Client: My target is Migration and invasion enhancer 1, from Endopterygota. Its sequence is: MMSVNDSDKKVIRVNVEYCGVCDYGGHCVALAKTIRESTPNAVVYCKRGRQGSFEITVNDKLIYSKMQTMAIPDYEEVAQVVQDVSQGSEPREIKGQQPINCAIV

My starting design is an 88-residue minibinder: SEKLRIVNKILKLFKKLKKGTLTDKDIDKMANEMLKLHNKDARKFYRLADVVEDVADKEFKGDKDDFMDFYNFFNELVYITLKKKKNQ

Co-folded model of the target and the binder:
């Protein structure tokens, strides 16, 4: 359950650059929904960009790069980063999500 | 419903944006209406996004760029509204 200690919390800007050719816009909208469920004061922008991209910044800090990890991120993990920022934490980077067959071995 | 009425107004403003006739006064008036909703019922305010997705899907079927432009326009209005809330 979301907890808001005061109504004057700073607006959190989340920017997602996504690959339009890859049809990742749907992923961005789904991510935004997940984020808003835990952090209603987050505003998520879904901007069409580079081929292969799904690049997430929170308050201008890059926290996830599909171009580096080669996977769409876990939405709940991104939402946790955003919620932590709303509670005063610095935006932390999400390292390599392991898609189905991305084990290092 | 109240959410649908508001989102349809936002859609009307988006169409003005595309025609190049949207004014700062239009934006401010809409943001003030959205702020009144937020002050009255914050949960309903945050659920506007669900209605926006439904409306955009129907209005812009087959045009993903327009869908996303409208979605982002809505989010900019949310941003403006939340900034007004903080400055109130």
């Amino acid at each position: 359950m979301m907890s808001v200690n005061d109504s004057d919390k700073k607006v959190i800007r989340v920017n997602v650059e996504y690959c339009g050719v890859c049809d990742y816009g749907g992923h961005c909208v789904a991510l935004a929904k997940t984020i808003r469920e835990s952090t209603p004061n987050a505003v998520v922008y879904c901007k069409r960009g580079r081929q292969g991209s799904f690049e997430i910044t929170v308050n201008d800090k890059l926290i996830y790069s599909k171009m580096q990890t080669m996977a769409i991120p876990d939405y709940e993990e991104v939402a946790q980063v955003v919620q932590d920022v709303s509670q005063g934490s610095e935006p932390r980077e999400i390292k390599g999500q392991q898609p189905i067959n991305c084990a290092i071995v | 419903s109240e959410k649908l009425r508001i989102v349809n107004k936002i859609l009307k403003l988006f169409k003005k944006l595309k025609k190049g006739t949207l004014t700062d006064k239009d934006i401010d008036k809409m943001a003030n209406e959205m702020l009144k909703l937020h002050n009255k019922d914050a949960r309903k305010f945050y659920r506007l996004a669900d209605v926006v997705e439904d409306v955009a899907d129907k209005e812009f079927k087959g045009d993903k760029d327009d869908f996303m432009d409208f979605y982002n326009f809505f989010n900019e209005l949310v941003y403006i509204t939340l900034k007004k809330k903080k400055n109130q």

Where does it sit on the target?

Consultant: Its third and fourth helices lie against a target helix bearing Val29, Lys33 and Arg36, the neighbouring strand from Val43 to Arg48, and nearby strand and loop residues. Every structure and binding outcome we discuss is a computed prediction, not a measurement. Each variant is compared with the baseline, meaning the best design so far.

Client: Binder Ala49, on helix 3, rests against target Arg36. If I drop A49E from the panel, do I miss a better binder?

Consultant: No, drop it; predicted binding declines. Glu49 finds no steady partner, and the binder takes a different pose. A glutamate near an arginine sounds attractive, but this spot may lack room for a longer, charged side chain.

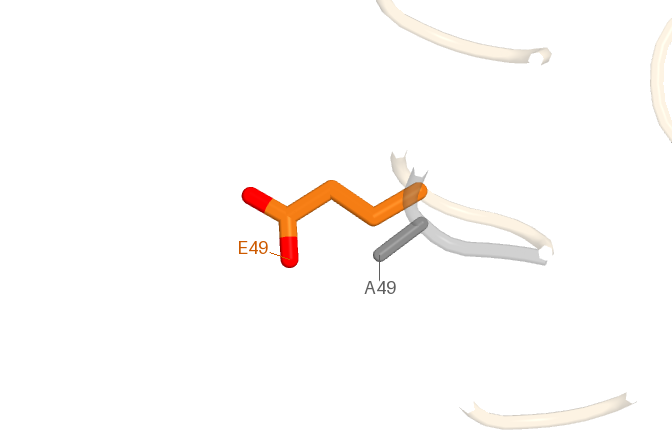
A49E with the old binder laid onto the new pose, the old side chain gray and the new one orange; target residues, blue in close-ups, are too distant to be drawn here. The close-ups each come from a single predicted structure, whose polar contacts are dashed; the text follows the consensus of the predictions, so the two can differ.

Client: Binder Val78, on helix 4, only grazes target Val43. What happens to binding with V78L?

Consultant: It is predicted to stay level, so the baseline stands. Leucine reaches farther and settles against Val43, but that added hydrophobic contact brings no evident gain.

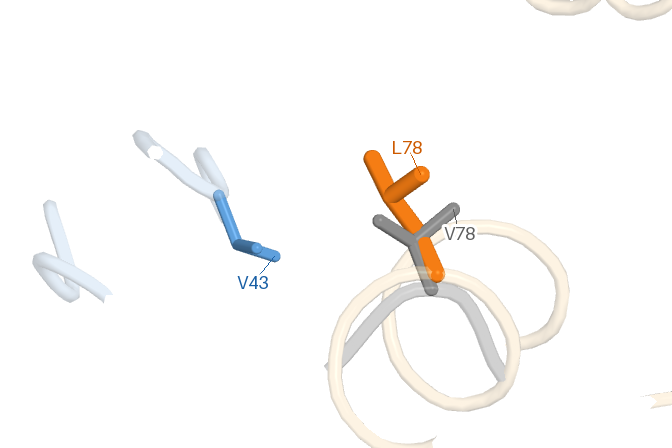
V78L beside target Val43.

Client: Binder Asn72, on helix 4, hydrogen-bonds to the backbone of target Cys46. Does N72M bring stronger binding than the baseline?

Consultant: No, predicted binding weakens greatly, and the binder can no longer be placed with confidence. An asparagine amide can pair with the exposed backbone of a strand, while a methionine side chain is poorly equipped to do so. That bond probably helps fix the helix in position.

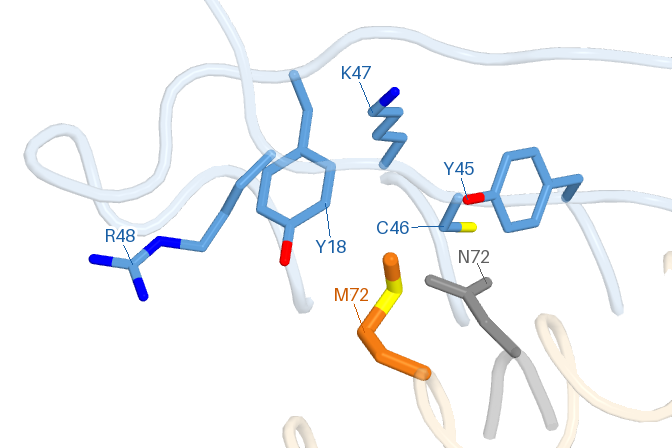
N72M with target Tyr18, Tyr45, Cys46, Lys47 and Arg48.

Client: Binder Asp50, on helix 3, forms a salt bridge with target Lys33. Would D50N bind any differently from the baseline?

Consultant: No, essentially no differently in the prediction, and Asp50 stays. Asn50 just brushes target Arg36, and binder Glu53 loses its contact with target Val29. The salt bridge seems dispensable, as exposed ones often are.

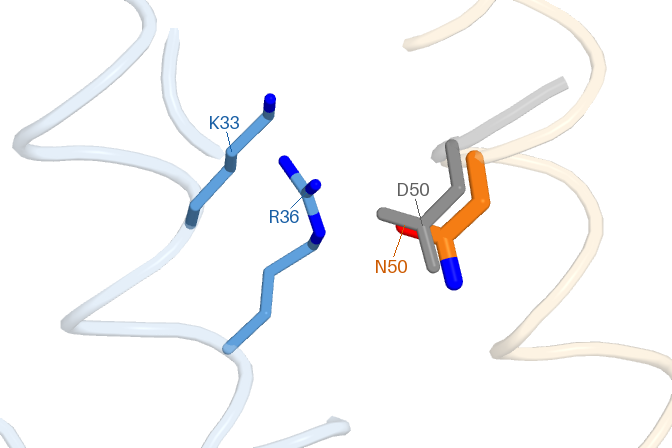
D50N with target Lys33 and Arg36.

Client: Binder Asn75, on helix 4, lies against target Val43 and Tyr45 and hydrogen-bonds to the backbone of Val44. If I drop N75S, do I miss a better binder?

Consultant: Yes, keep it; it is predicted to bind better and becomes the baseline. Ser75 retains the backbone bond and the Tyr45 contact, giving up Val43. The shorter side chain may make the same bond with less crowding between helix and strand.

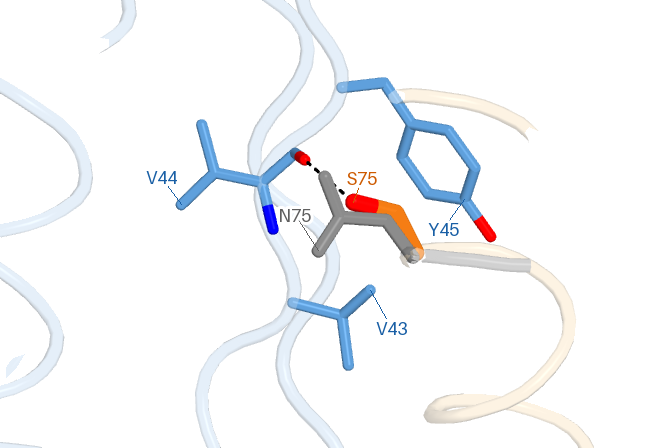
N75S with target Val43, Val44 and Tyr45.

Client: Binder Lys86, near the end of helix 4, touches target Lys10. What happens when the binder also carries K86A?

Consultant: Predicted binding improves, making N75S/K86A the baseline. Ala86 has no lasting target contact, while binder Tyr46 gains one with target Asn41. A plausible reason is relief of repulsion between two lysines: removing a contact can help when it brings like charges together.

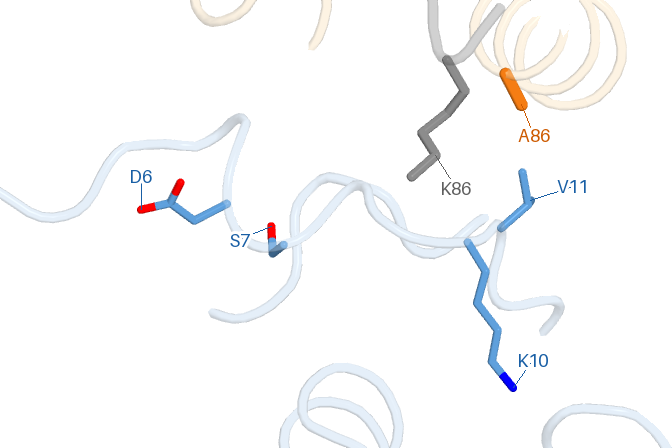
K86A with target Asp6, Ser7, Lys10 and Val11.

Client: Binder Val78 still only skims target Val43. Does V78A give stronger binding than this baseline?

Consultant: No; computed binding roughly matches it, and valine stays. Ala78 makes no steady contact, and binder Tyr46 loses target Asn41. With leucine and alanine both about neutral, position 78 appears to contribute little.

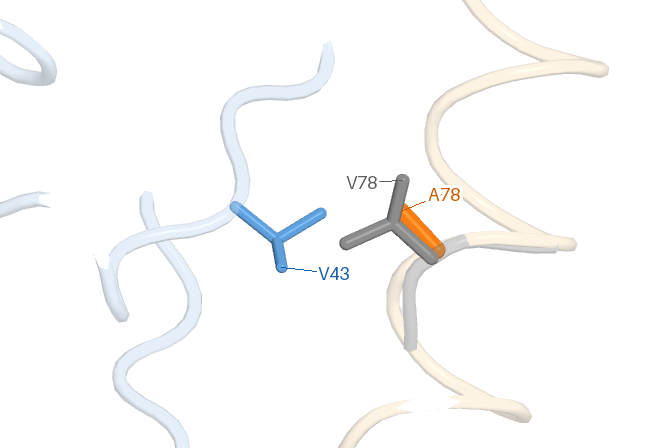
V78A beside target Val43.

Client: In the baseline, binder Arg47 on helix 3 makes a salt bridge with target Glu37. Would R47H bind any differently?

Consultant: Yes, far more weakly, by the prediction. His47 has no stable partner and the pose shifts. Binder Tyr46 comes away from target Pro40 and Asn41, and binder Ala49 from target Arg36. Histidine is shorter and mostly uncharged, so arginine's reach and charge probably help hold this part of helix 3 in place.

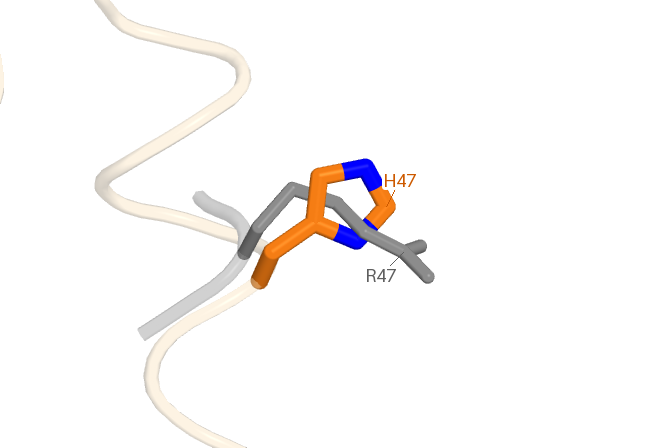
R47H with the old binder laid onto the new pose and no target residue near enough to draw.

Client: Binder Tyr71, on helix 4, hydrogen-bonds to target Arg36. Would leaving out Y71L mean missing a better binder?

Consultant: No, leave it out; modelled binding falls sharply. Leu71 only grazes target Val29, and a new salt bridge from binder Glu76 to target Arg13 does not compensate. Leucine lacks both the hydroxyl and the long aromatic group that presents it, and either loss could matter.

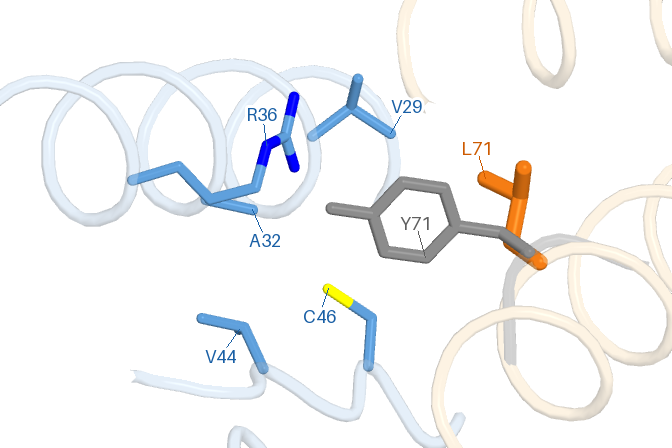
Y71L with target Val29, Ala32, Arg36, Val44 and Cys46.

Client: Binder Met68, on helix 4, nestles among target Tyr18, Gly25, Val29 and Cys46. What happens with M68V?

Consultant: Binding is expected to deteriorate greatly. Val68 keeps the other partners but loses Val29. Binder Phe67 and Tyr71 gain contacts with target Val29 and Ala32 respectively, yet binder Glu53 loses its salt bridges to target Lys33 and Arg36. Long, flexible methionine likely fills this patch in a way that short, branched valine cannot, and valine is also less suited to a helix.

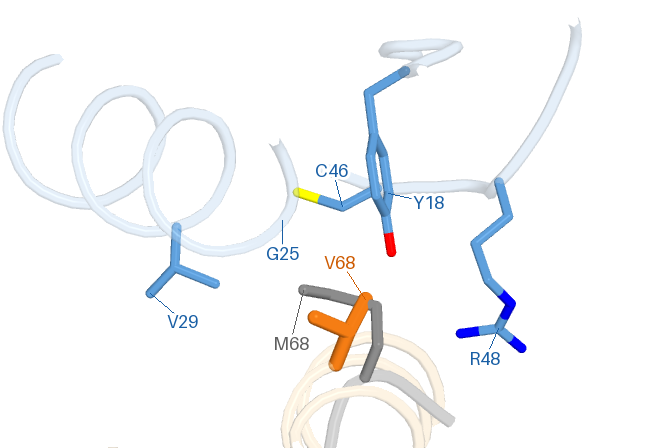
M68V with target Tyr18, Gly25, Val29, Cys46 and Arg48.

Client: Binder Tyr46, on helix 3, leans on target loop residues Pro40 and Asn41. Does Y46I strengthen binding?

Consultant: No; predicted binding is about the same, so tyrosine stays. Ile46 keeps only Pro40. Target Lys33 trades its salt bridge with binder Glu53 for one with binder Asp50, and now lies close to the like charge of binder Arg47. Binder Ala86 also meets target Lys9. A hydrophobic contact with the proline may be enough here, though the other changes could be cancelling out.

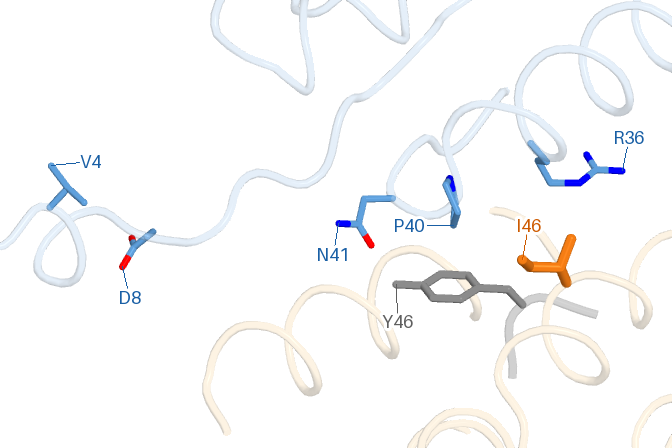
Y46I with target Val4, Asp8, Arg36, Pro40 and Asn41.

Client: Binder Ser75 bonds to the backbone of target Val44 and touches Tyr45. Would S75N, restoring asparagine while keeping Ala86, bind any differently from the baseline?

Consultant: Yes, it is predicted to bind much more weakly. Asn75 makes those same contacts, so they alone do not explain the drop. Elsewhere, binder Tyr71 gains target Val29, while binder Tyr46 and Ala49 lose target Asn41 and Arg36 respectively. The larger residue may seat the binder a little differently. Serine comes out ahead both with and without K86A.

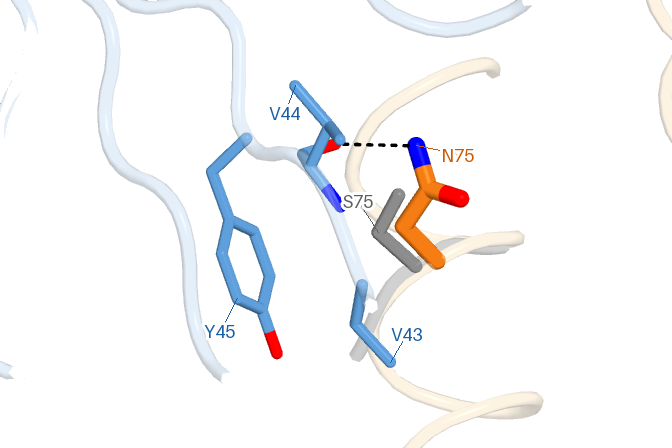
S75N with target Val43, Val44 and Tyr45.

Client: Back to binder Tyr71 and its hydrogen bond with target Arg36. If I drop Y71A, do I miss a better binder?

Consultant: No, drop it; predicted binding declines steeply. Ala71 holds no steady contact, and the binder adopts another pose. This suggests that the tyrosine helps set the binder's orientation, which a methyl group is too small to do.

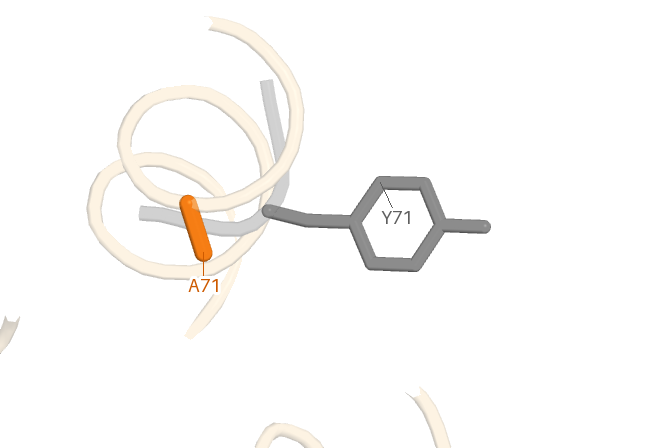
Y71A with the old binder laid onto the new pose and no target residue close enough to show.

Client: And what happens with Y71E, which puts an acid in place of that same partner of target Arg36?

Consultant: Computed binding deteriorates. Glu71 forms no lasting contact, even with the arginine. Binder Asn72 and Val78 settle against target Tyr45 and Val43 respectively, but binder Glu53 loses its bridge to Arg36. Leucine, alanine and glutamate all fall short, so the position seems to favor tyrosine's combination of reach, ring and hydroxyl.

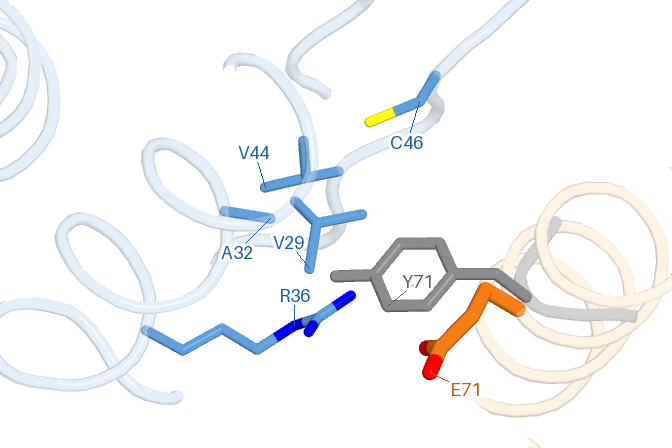
Y71E with target Val29, Ala32, Arg36, Val44 and Cys46.

Client: Binder Leu82, on helix 4, sits against target Val11 and Asn41. Does L82Y bring stronger binding?

Consultant: No, binding weakens in the prediction. Tyr82 keeps both partners and adds target Val43, so the contacts offer no clear explanation. The rigid ring may simply fit less comfortably than leucine.

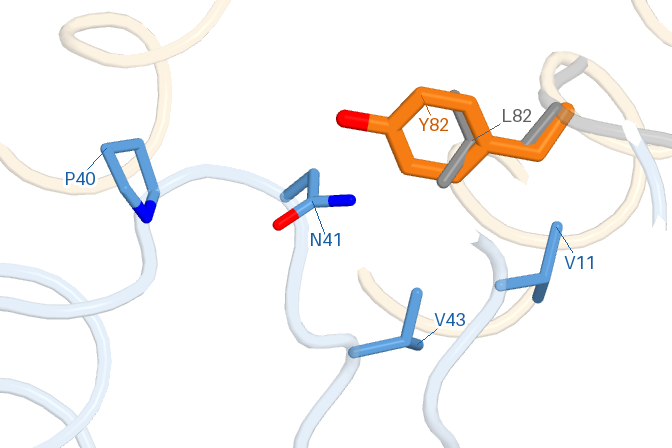
L82Y with target Val11, Pro40, Asn41 and Val43.

Client: In the current baseline, binder Asp50 makes only glancing contact with target Lys33. Would D50F bind any differently?

Consultant: Yes, modelled binding is far weaker. Phe50 also just brushes Lys33, and binder Tyr46 loses target Asn41, which hardly accounts for so large a drop. Since asparagine is tolerated in the starting design, I suspect the trouble is less the lost charge than a bulky hydrophobic ring beside a charged surface.

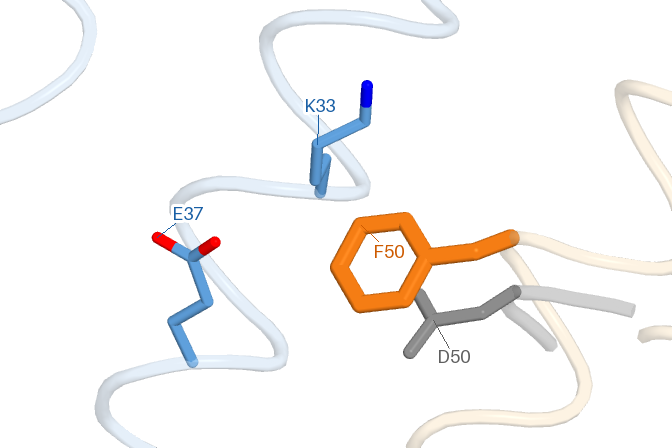
D50F with target Lys33 and Glu37.

Client: Binder Phe67, on helix 4, scarcely reaches target Val29. Would dropping F67H mean missing a better binder?

Consultant: No, drop it; binding is predicted to decline. His67 has no steady target contact. So little is lost at the interface that the cause may lie within the binder, where phenylalanine could support helix packing better than the more polar histidine.

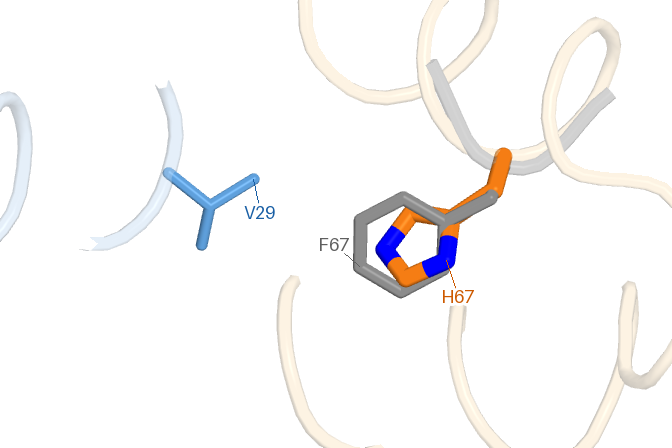
F67H beside target Val29.

Client: Binder Tyr79, on helix 4, lies across target Val11, Arg13 and Val43. What happens with Y79W?

Consultant: Predicted binding deteriorates greatly. Trp79 touches the same residues, binder Glu76 gains a salt bridge to target Arg13, and binder Ala49 loses target Arg36. The local contacts do not explain the result, though the larger ring may disturb how the rest of the binder sits.

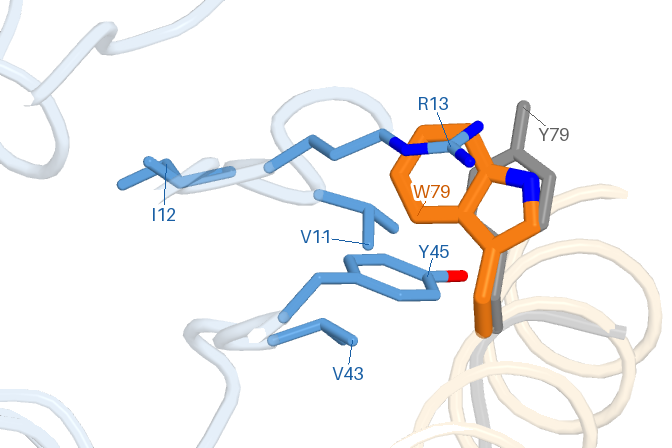
Y79W with target Val11, Ile12, Arg13, Val43 and Tyr45.

Client: Which design comes out best overall?

Consultant: The one carrying N75S/K86A. It is predicted to bind far better than the start, and its interface is modelled with confidence. Its sequence is: SEKLRIVNKILKLFKKLKKGTLTDKDIDKMANEMLKLHNKDARKFYRLADVVEDVADKEFKGDKDDFMDFYNFFSELVYITLKKKANQ

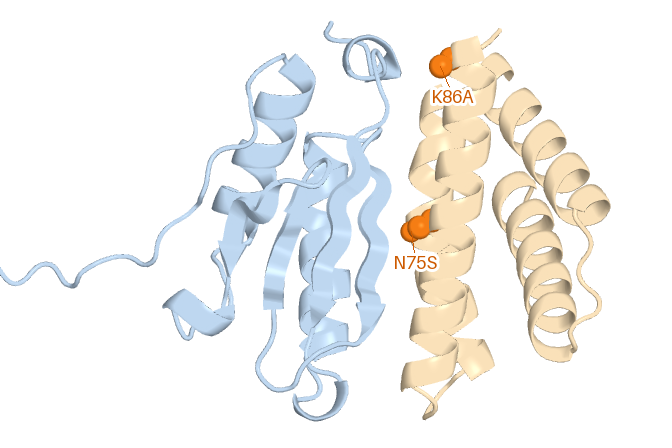
The whole final complex, with the target pale blue, the binder pale orange and the side chains changed by N75S/K86A as orange spheres.

Client: So what does this target want from a binder?

Consultant: The predictions favor a helix that meets the target's strand with compact polar side chains: binder Asn72 bonding to the backbone of target Cys46, and binder Ser75 to that of target Val44. Around them, they favor a flexible Met68 in the patch by target Tyr18 and Val29, a Tyr71 reaching target Arg36, and Tyr79 and Leu82 over target Val11. Binder Phe67 is also worth keeping, perhaps for the fold.

On binder helix 3, they favor a long, positive Arg47 facing target Glu37 and a small Ala49 against target Arg36. The best model also pairs binder Glu53 with target Lys33 and Arg36, binder Lys64 with target Asp23, binder Asp65 and Asp69 with target Arg48, and binder Glu76 with target Tyr45, although no variant tests those positions directly. There is some latitude in the binder for isoleucine at 46, asparagine at 50, and leucine or alanine at 78.

The predictions argue against a lysine at binder position 86 beside target Lys10, bulkier aromatics at binder positions 50, 79 and 82, and glutamate at 49 or 71, despite the nearby arginine. At this site, they favor side chains of fitting size and reach over ones that merely add contacts.